# Side-chain swaps in a minibinder against an ABM domain-containing protein

The starting design was a helical, 89-residue minibinder lying across the beta sheet of its target, an ABM domain-containing protein. Nobody measured binding here: all structures and outcomes were computed predictions.

Target sequence: MAIAAMWEARTEPGDGSALAAWVHEAALPTVVDAPGLERIEVFAAPDGPDGDRVVVIALWTGPPVALPEPPTALVARPPHTWNFERLSVGP

Starting binder: MKEFVEKMKSLFEQLRSYVRQGDKEKAKQTLKEMKAYLQKNFTMNGYLIMVVSNNMVLFDMVFEDEDDMELIDAYIDESLKYLEALAAQ

The binder's third helix ran through the middle of the interface. Its Ile49, Val52 and Met56 covered a hydrophobic patch that included target Met6, Ile57, Trp82 and Phe84, while its Ser53 hydrogen-bonded to target Glu8, Arg10 and Arg53. Helix 2 and the following loop flanked the patch, and helix 4 rested on the target loop carrying Pro49 and Asp50.

Each variant was compared with the parent sequence, meaning the best design up to that point. Residues below are the binder's unless marked as the target's.

## The hydrophobic patch and its rim

When phenylalanine was put in place of Ile49, predicted binding stayed put. The isoleucine had touched target Phe43, Val55 and Ile57, and the ring traded target Val55 for Met6. This spot seemed to accept either hydrophobic shape, and Ile49 was kept.

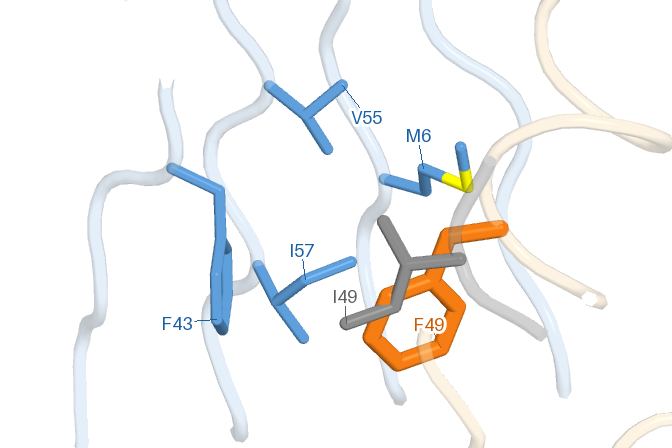
Phenylalanine in place of Ile49, with the old side chain gray, the new one orange, and target Met6, Phe43, Val55 and Ile57 blue. These views use one predicted model apiece and draw its polar contacts as dashes; the description keeps to bonds found in a majority of the models.

With phenylalanine introduced in place of Lys35, tryptophan in place of Lys40 and isoleucine in place of Asn55, binding was predicted to weaken. Phe35 leaned on target Trp82 as the lysine had, and Trp40 reached target Leu87. However, positions 55 and 59 both lost touch with target Trp82. Disturbed packing around that ring may have been the cost, though no single swap could be blamed.

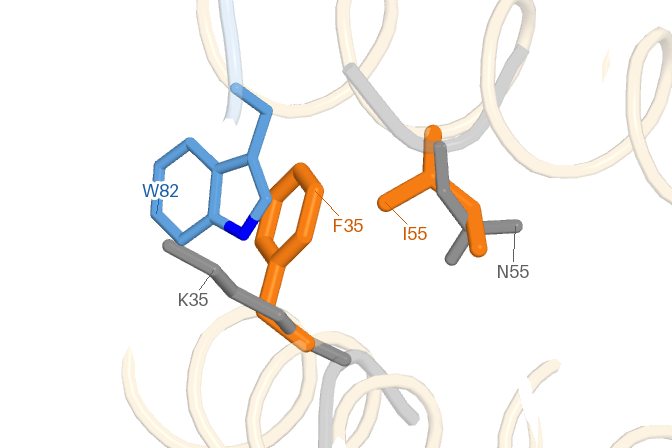
Phenylalanine in place of Lys35 and isoleucine in place of Asn55, beside target Trp82.

The next change was tryptophan in place of Lys40 alone, and the computed verdict was neutral. This helix 2 lysine had no steady partner. The tryptophan again found target Leu87, but the binder's neighboring loop shed contacts with target Ile57 and Arg39. The swap was dropped, and the preceding loss now appeared to involve position 35, position 55 or both.

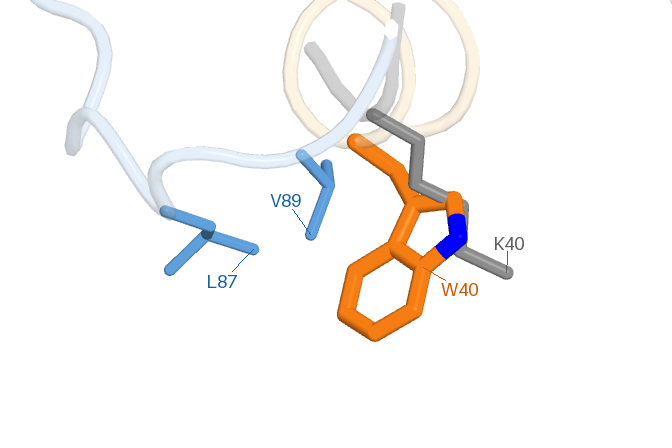
Tryptophan in place of Lys40, near target Leu87 and Val89.

## The charged cluster and the edge by target Trp82

With arginine in place of Lys32, tyrosine in place of Val57 and tryptophan in place of Tyr75, modelled binding held level. Position 32 made no lasting contact either way. Val57 had only grazed the target, whereas Tyr57 hydrogen-bonded to target Glu8 and the backbone of target Arg10, and lay against target Arg53, Arg77 and His80. Trp75 stayed on the target loop and reached target Arg53, but positions 75 and 53 both lost hydrogen bonds to target Arg10. Gains and losses may have cancelled, and the parent sequence stood.

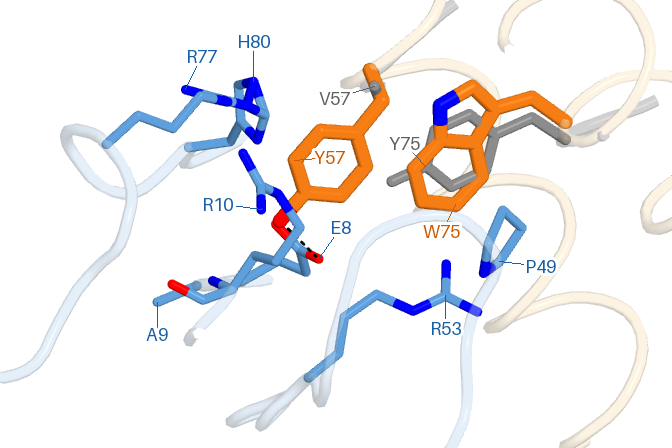
Tyrosine in place of Val57 and tryptophan in place of Tyr75, with target Glu8, Arg10, Pro49, Arg53, Arg77 and His80.

Once aspartate was introduced in place of Tyr75, binding was predicted to improve. The local contacts did not explain this: the tyrosine's packing and its hydrogen bond to target Arg10 disappeared, and the new carboxylate sat near the like charge of target Asp50. Elsewhere, Gln39 gained a hydrogen bond to the backbone of target Asn83, Asn54 gained one to target Arg10, and Met56 met target Glu8, so the binder may have settled differently. Asp75 entered the parent sequence.

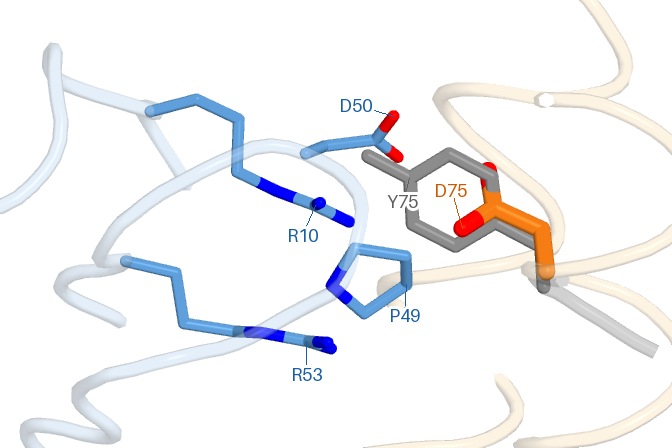
Aspartate in place of Tyr75, with target Arg10, Pro49, Asp50 and Arg53.

For histidine in place of Glu78, the predicted verdict was destabilizing for binding. Both side chains touched target Pro49 from helix 4, but only glutamate formed a salt bridge with target Arg53. A mostly neutral histidine probably could not replace that charge pairing.

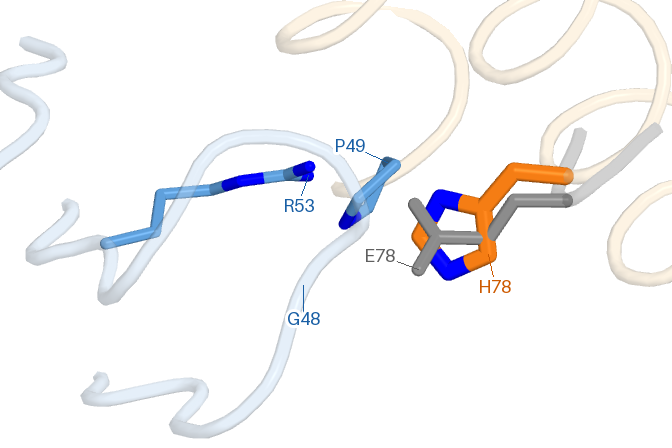
Histidine in place of Glu78, with target Gly48, Pro49 and Arg53.

Putting phenylalanine in place of Asn55 sent predicted binding sharply down. The ring touched target Trp82, as the asparagine had, but Val52 lost its hold on that residue, and the salt bridge from Glu66 to target Arg77 went too. Bulk here may have pushed helix 3 out of position.

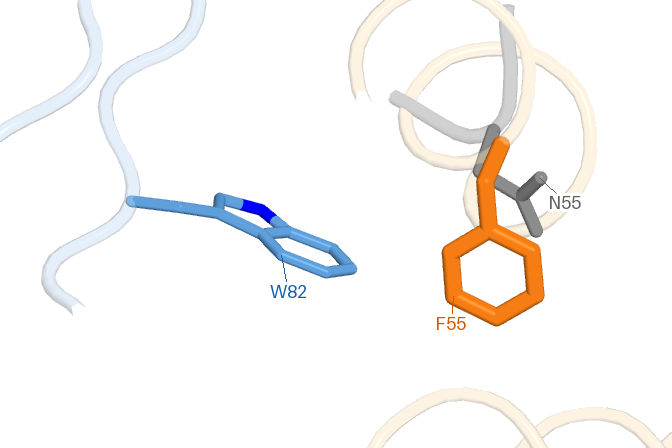
Phenylalanine in place of Asn55, beside target Trp82.

When tyrosine was introduced in place of Val57, glutamate in place of Phe59 and tryptophan in place of Asp75, modelled binding improved. Tyr57 again hydrogen-bonded to target Glu8 and the backbone of target Arg10. Trp75 removed the like-charge pairing and spread over target Arg10, Pro49, Asp50 and Arg53, while Glu59 gave up the phenylalanine's contact with target Trp82.

All three swaps were carried forward. It was tempting to credit the aromatics, since flat rings pack well against arginines, but the same pair had brought no gain alongside Arg32 and Phe59. The credit belonged to the combination.

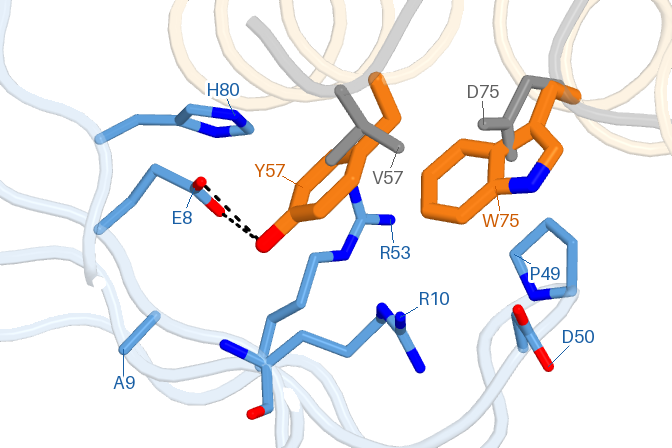
Tyrosine in place of Val57 and tryptophan in place of Asp75, with target Glu8, Arg10, Pro49, Asp50, Arg53 and His80.

## The binder's loop and the target's arginines

The change to tyrosine in place of Met44 drew a neutral predicted verdict. This loop methionine had rested on target Glu41, Ile57 and Leu59. Tyrosine hydrogen-bonded to target Glu41 and touched target Arg39 and Ile57. A hydrogen bond at the rim competes with water, which may be why it bought nothing, and Met44 stayed.

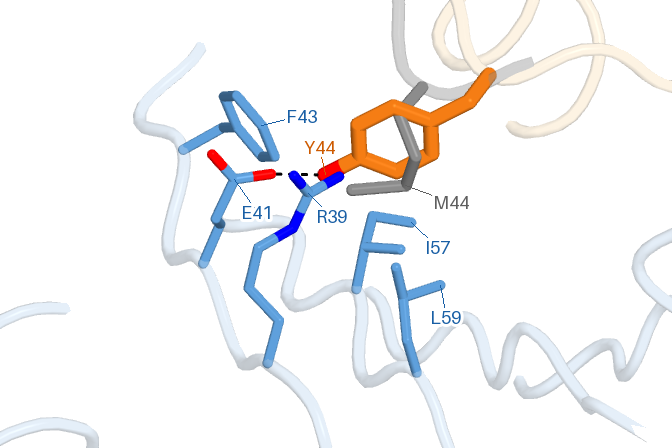
Tyrosine in place of Met44, with target Arg39, Glu41, Phe43, Ile57 and Leu59.

With glutamine in place of Asp60, computed binding fell steeply. The aspartate had made a salt bridge to target Arg77 and a hydrogen bond to target His80, whereas glutamine merely brushed the arginine. A short, negatively charged side chain appeared to anchor this part of helix 3.

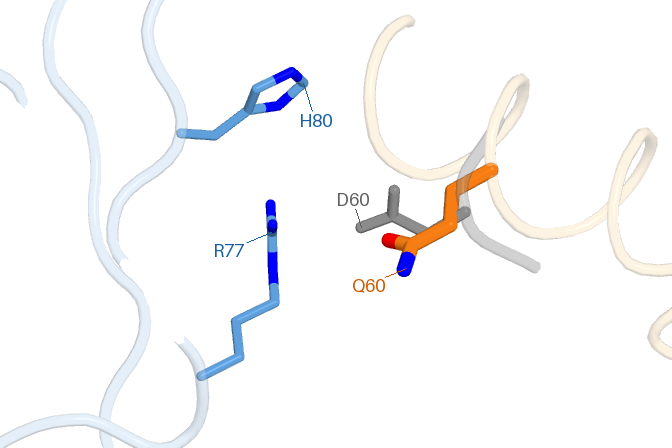
Glutamine in place of Asp60, with target Arg77 and His80.

Introducing glutamate in place of Lys35, proline in place of Phe42 and tryptophan in place of Tyr57 was predicted to weaken binding greatly. In the parent sequence, Lys35 had lain on target Trp82, Phe42 on target Ala4 and Phe84, and Tyr57 in the charged cluster. The variant could not be placed reliably on the target, so there were no new contacts to interpret. Charge reversal, a stiffened loop and loss of the tyrosine hydroxyl were all possible causes.

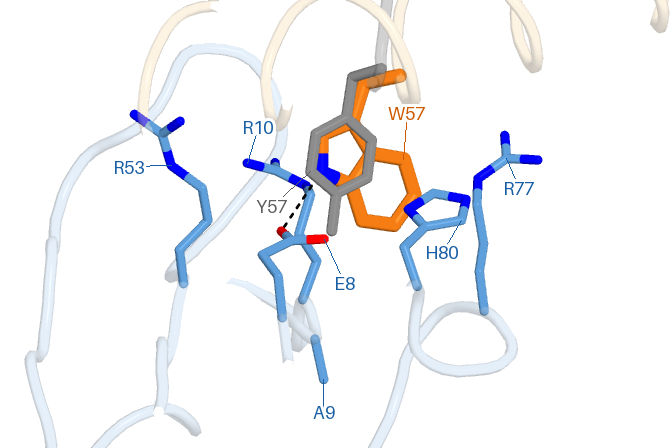
Tryptophan in place of Tyr57, with target Glu8, Arg10, Arg53, Arg77 and His80.

For leucine in place of Trp75, the modelled verdict was strongly destabilizing for binding. Leucine kept only target Pro49, losing target Arg10, Asp50 and Arg53. The broad indole seemed valuable in this parent sequence, although size was no general rule, since aspartate had earlier beaten tyrosine here.

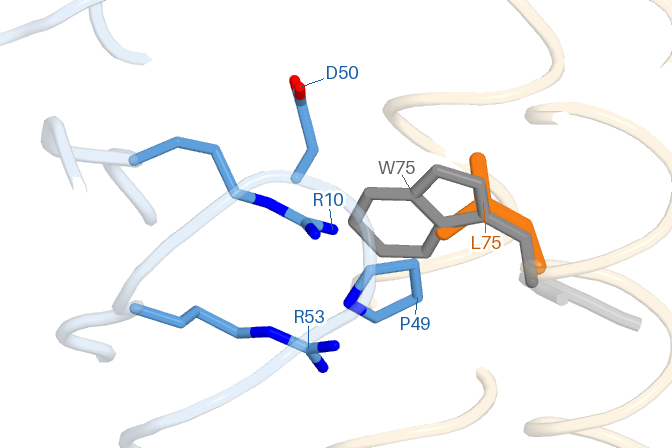
Leucine in place of Trp75, with target Arg10, Pro49, Asp50 and Arg53.

With valine in place of Leu38, isoleucine in place of Tyr57 and aspartate in place of Glu78, predicted binding dropped a long way. Val38 settled on target Phe84, which the leucine had only skimmed, and Asp78 preserved the salt bridge to target Arg53. The binder's Ile57 lacked the tyrosine's hydrogen bonds and its reach to target Arg77 and His80. That made it a plausible culprit, but it was not tested alone.

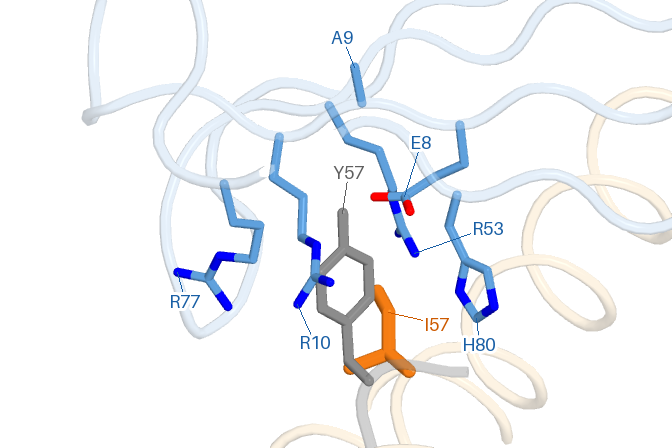
Isoleucine in place of Tyr57, with target Glu8, Arg10, Arg53, Arg77 and His80.

## Around target Trp82 and Arg53

When alanine was introduced in place of Val52, binding was expected to stay about the same. Valine had touched target Met6, Trp82 and Phe84, and alanine reached only the tryptophan. The extra packing was apparently dispensable, but with no gain from the swap, Val52 remained.

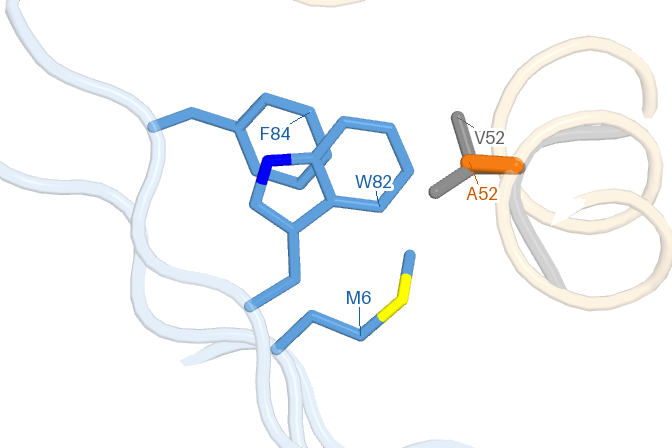
Alanine in place of Val52, with target Met6, Trp82 and Phe84.

The next change was glutamine in place of Glu78, and the computed verdict was a large loss of binding. Glutamine still touched target Pro49, but the salt bridge to target Arg53 became a plain hydrogen bond. Because the two side chains are nearly the same shape, this pointed to the missing charge, as histidine had.

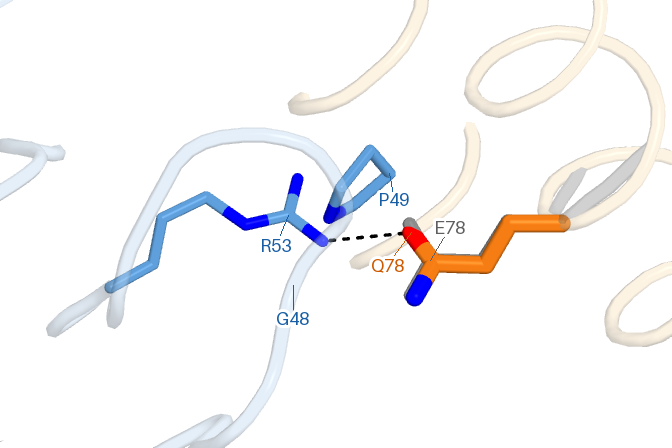
Glutamine in place of Glu78, with target Gly48, Pro49 and Arg53.

Putting glutamate in place of Val52 cut predicted binding severely. It made only glancing contact with target Met6 and Trp82 and lost target Phe84, while Gln39 and Ser53 lost hydrogen bonds. Since alanine had been tolerated, the likely problem was the cost of forcing a longer, charged side chain into a hydrophobic site.

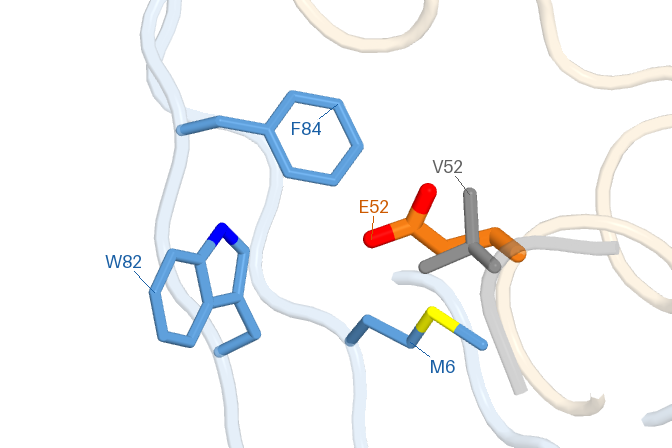
Glutamate in place of Val52, with target Met6, Trp82 and Phe84.

With serine introduced in place of Asn55, binding was predicted to improve. Both residues only grazed target Trp82, so direct contact did not explain the gain. Elsewhere, Gln39 shifted its packing from target Phe84 to Trp82, Asp60 nestled against target Arg77, and Glu64 formed a salt bridge with that arginine. A smaller side chain may have let the helices seat better, consistent with the losses for phenylalanine and the isoleucine-containing variant. Ser55 was kept.

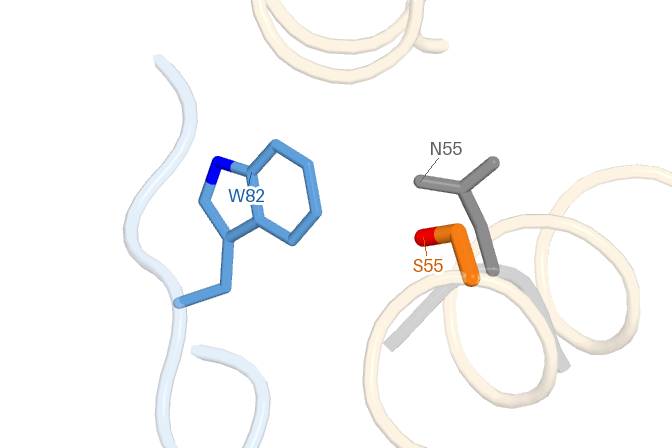
Serine in place of Asn55, beside target Trp82.

## The whole interface

That last variant was the best overall, and was predicted to bind far better than the starting design. It carried serine in place of Asn55, tyrosine in place of Val57, glutamate in place of Phe59 and tryptophan in place of Tyr75.

Final binder: MKEFVEKMKSLFEQLRSYVRQGDKEKAKQTLKEMKAYLQKNFTMNGYLIMVVSNSMYLEDMVFEDEDDMELIDAWIDESLKYLEALAAQ

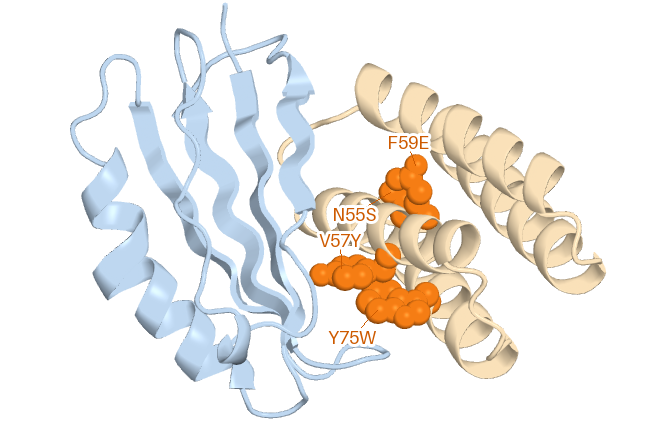
The final complex, with the target pale blue, the binder pale orange and the side chains that differ from the start as orange spheres.

The predictions favored a binder that covered the target's hydrophobic patch with nonpolar side chains at 49, 52 and 56, with some latitude in size at 49 and 52 (56 was never varied), and a small residue at 55. They favored carboxylates facing the target's arginines, with Asp60 opposite target Arg77 and Glu78 opposite target Arg53. In the best combination, which included Glu59, Tyr57 filled the charged cluster and Trp75 covered the adjoining target loop.

Extra aromatics at 40 or 44 offered no predicted benefit. The things to avoid were a negative charge at 52, bulk at 55, neutral replacements at 60 or 78, and trimming Trp75 to leucine. Replacing Tyr57 also looked risky, though it was only tried alongside other swaps.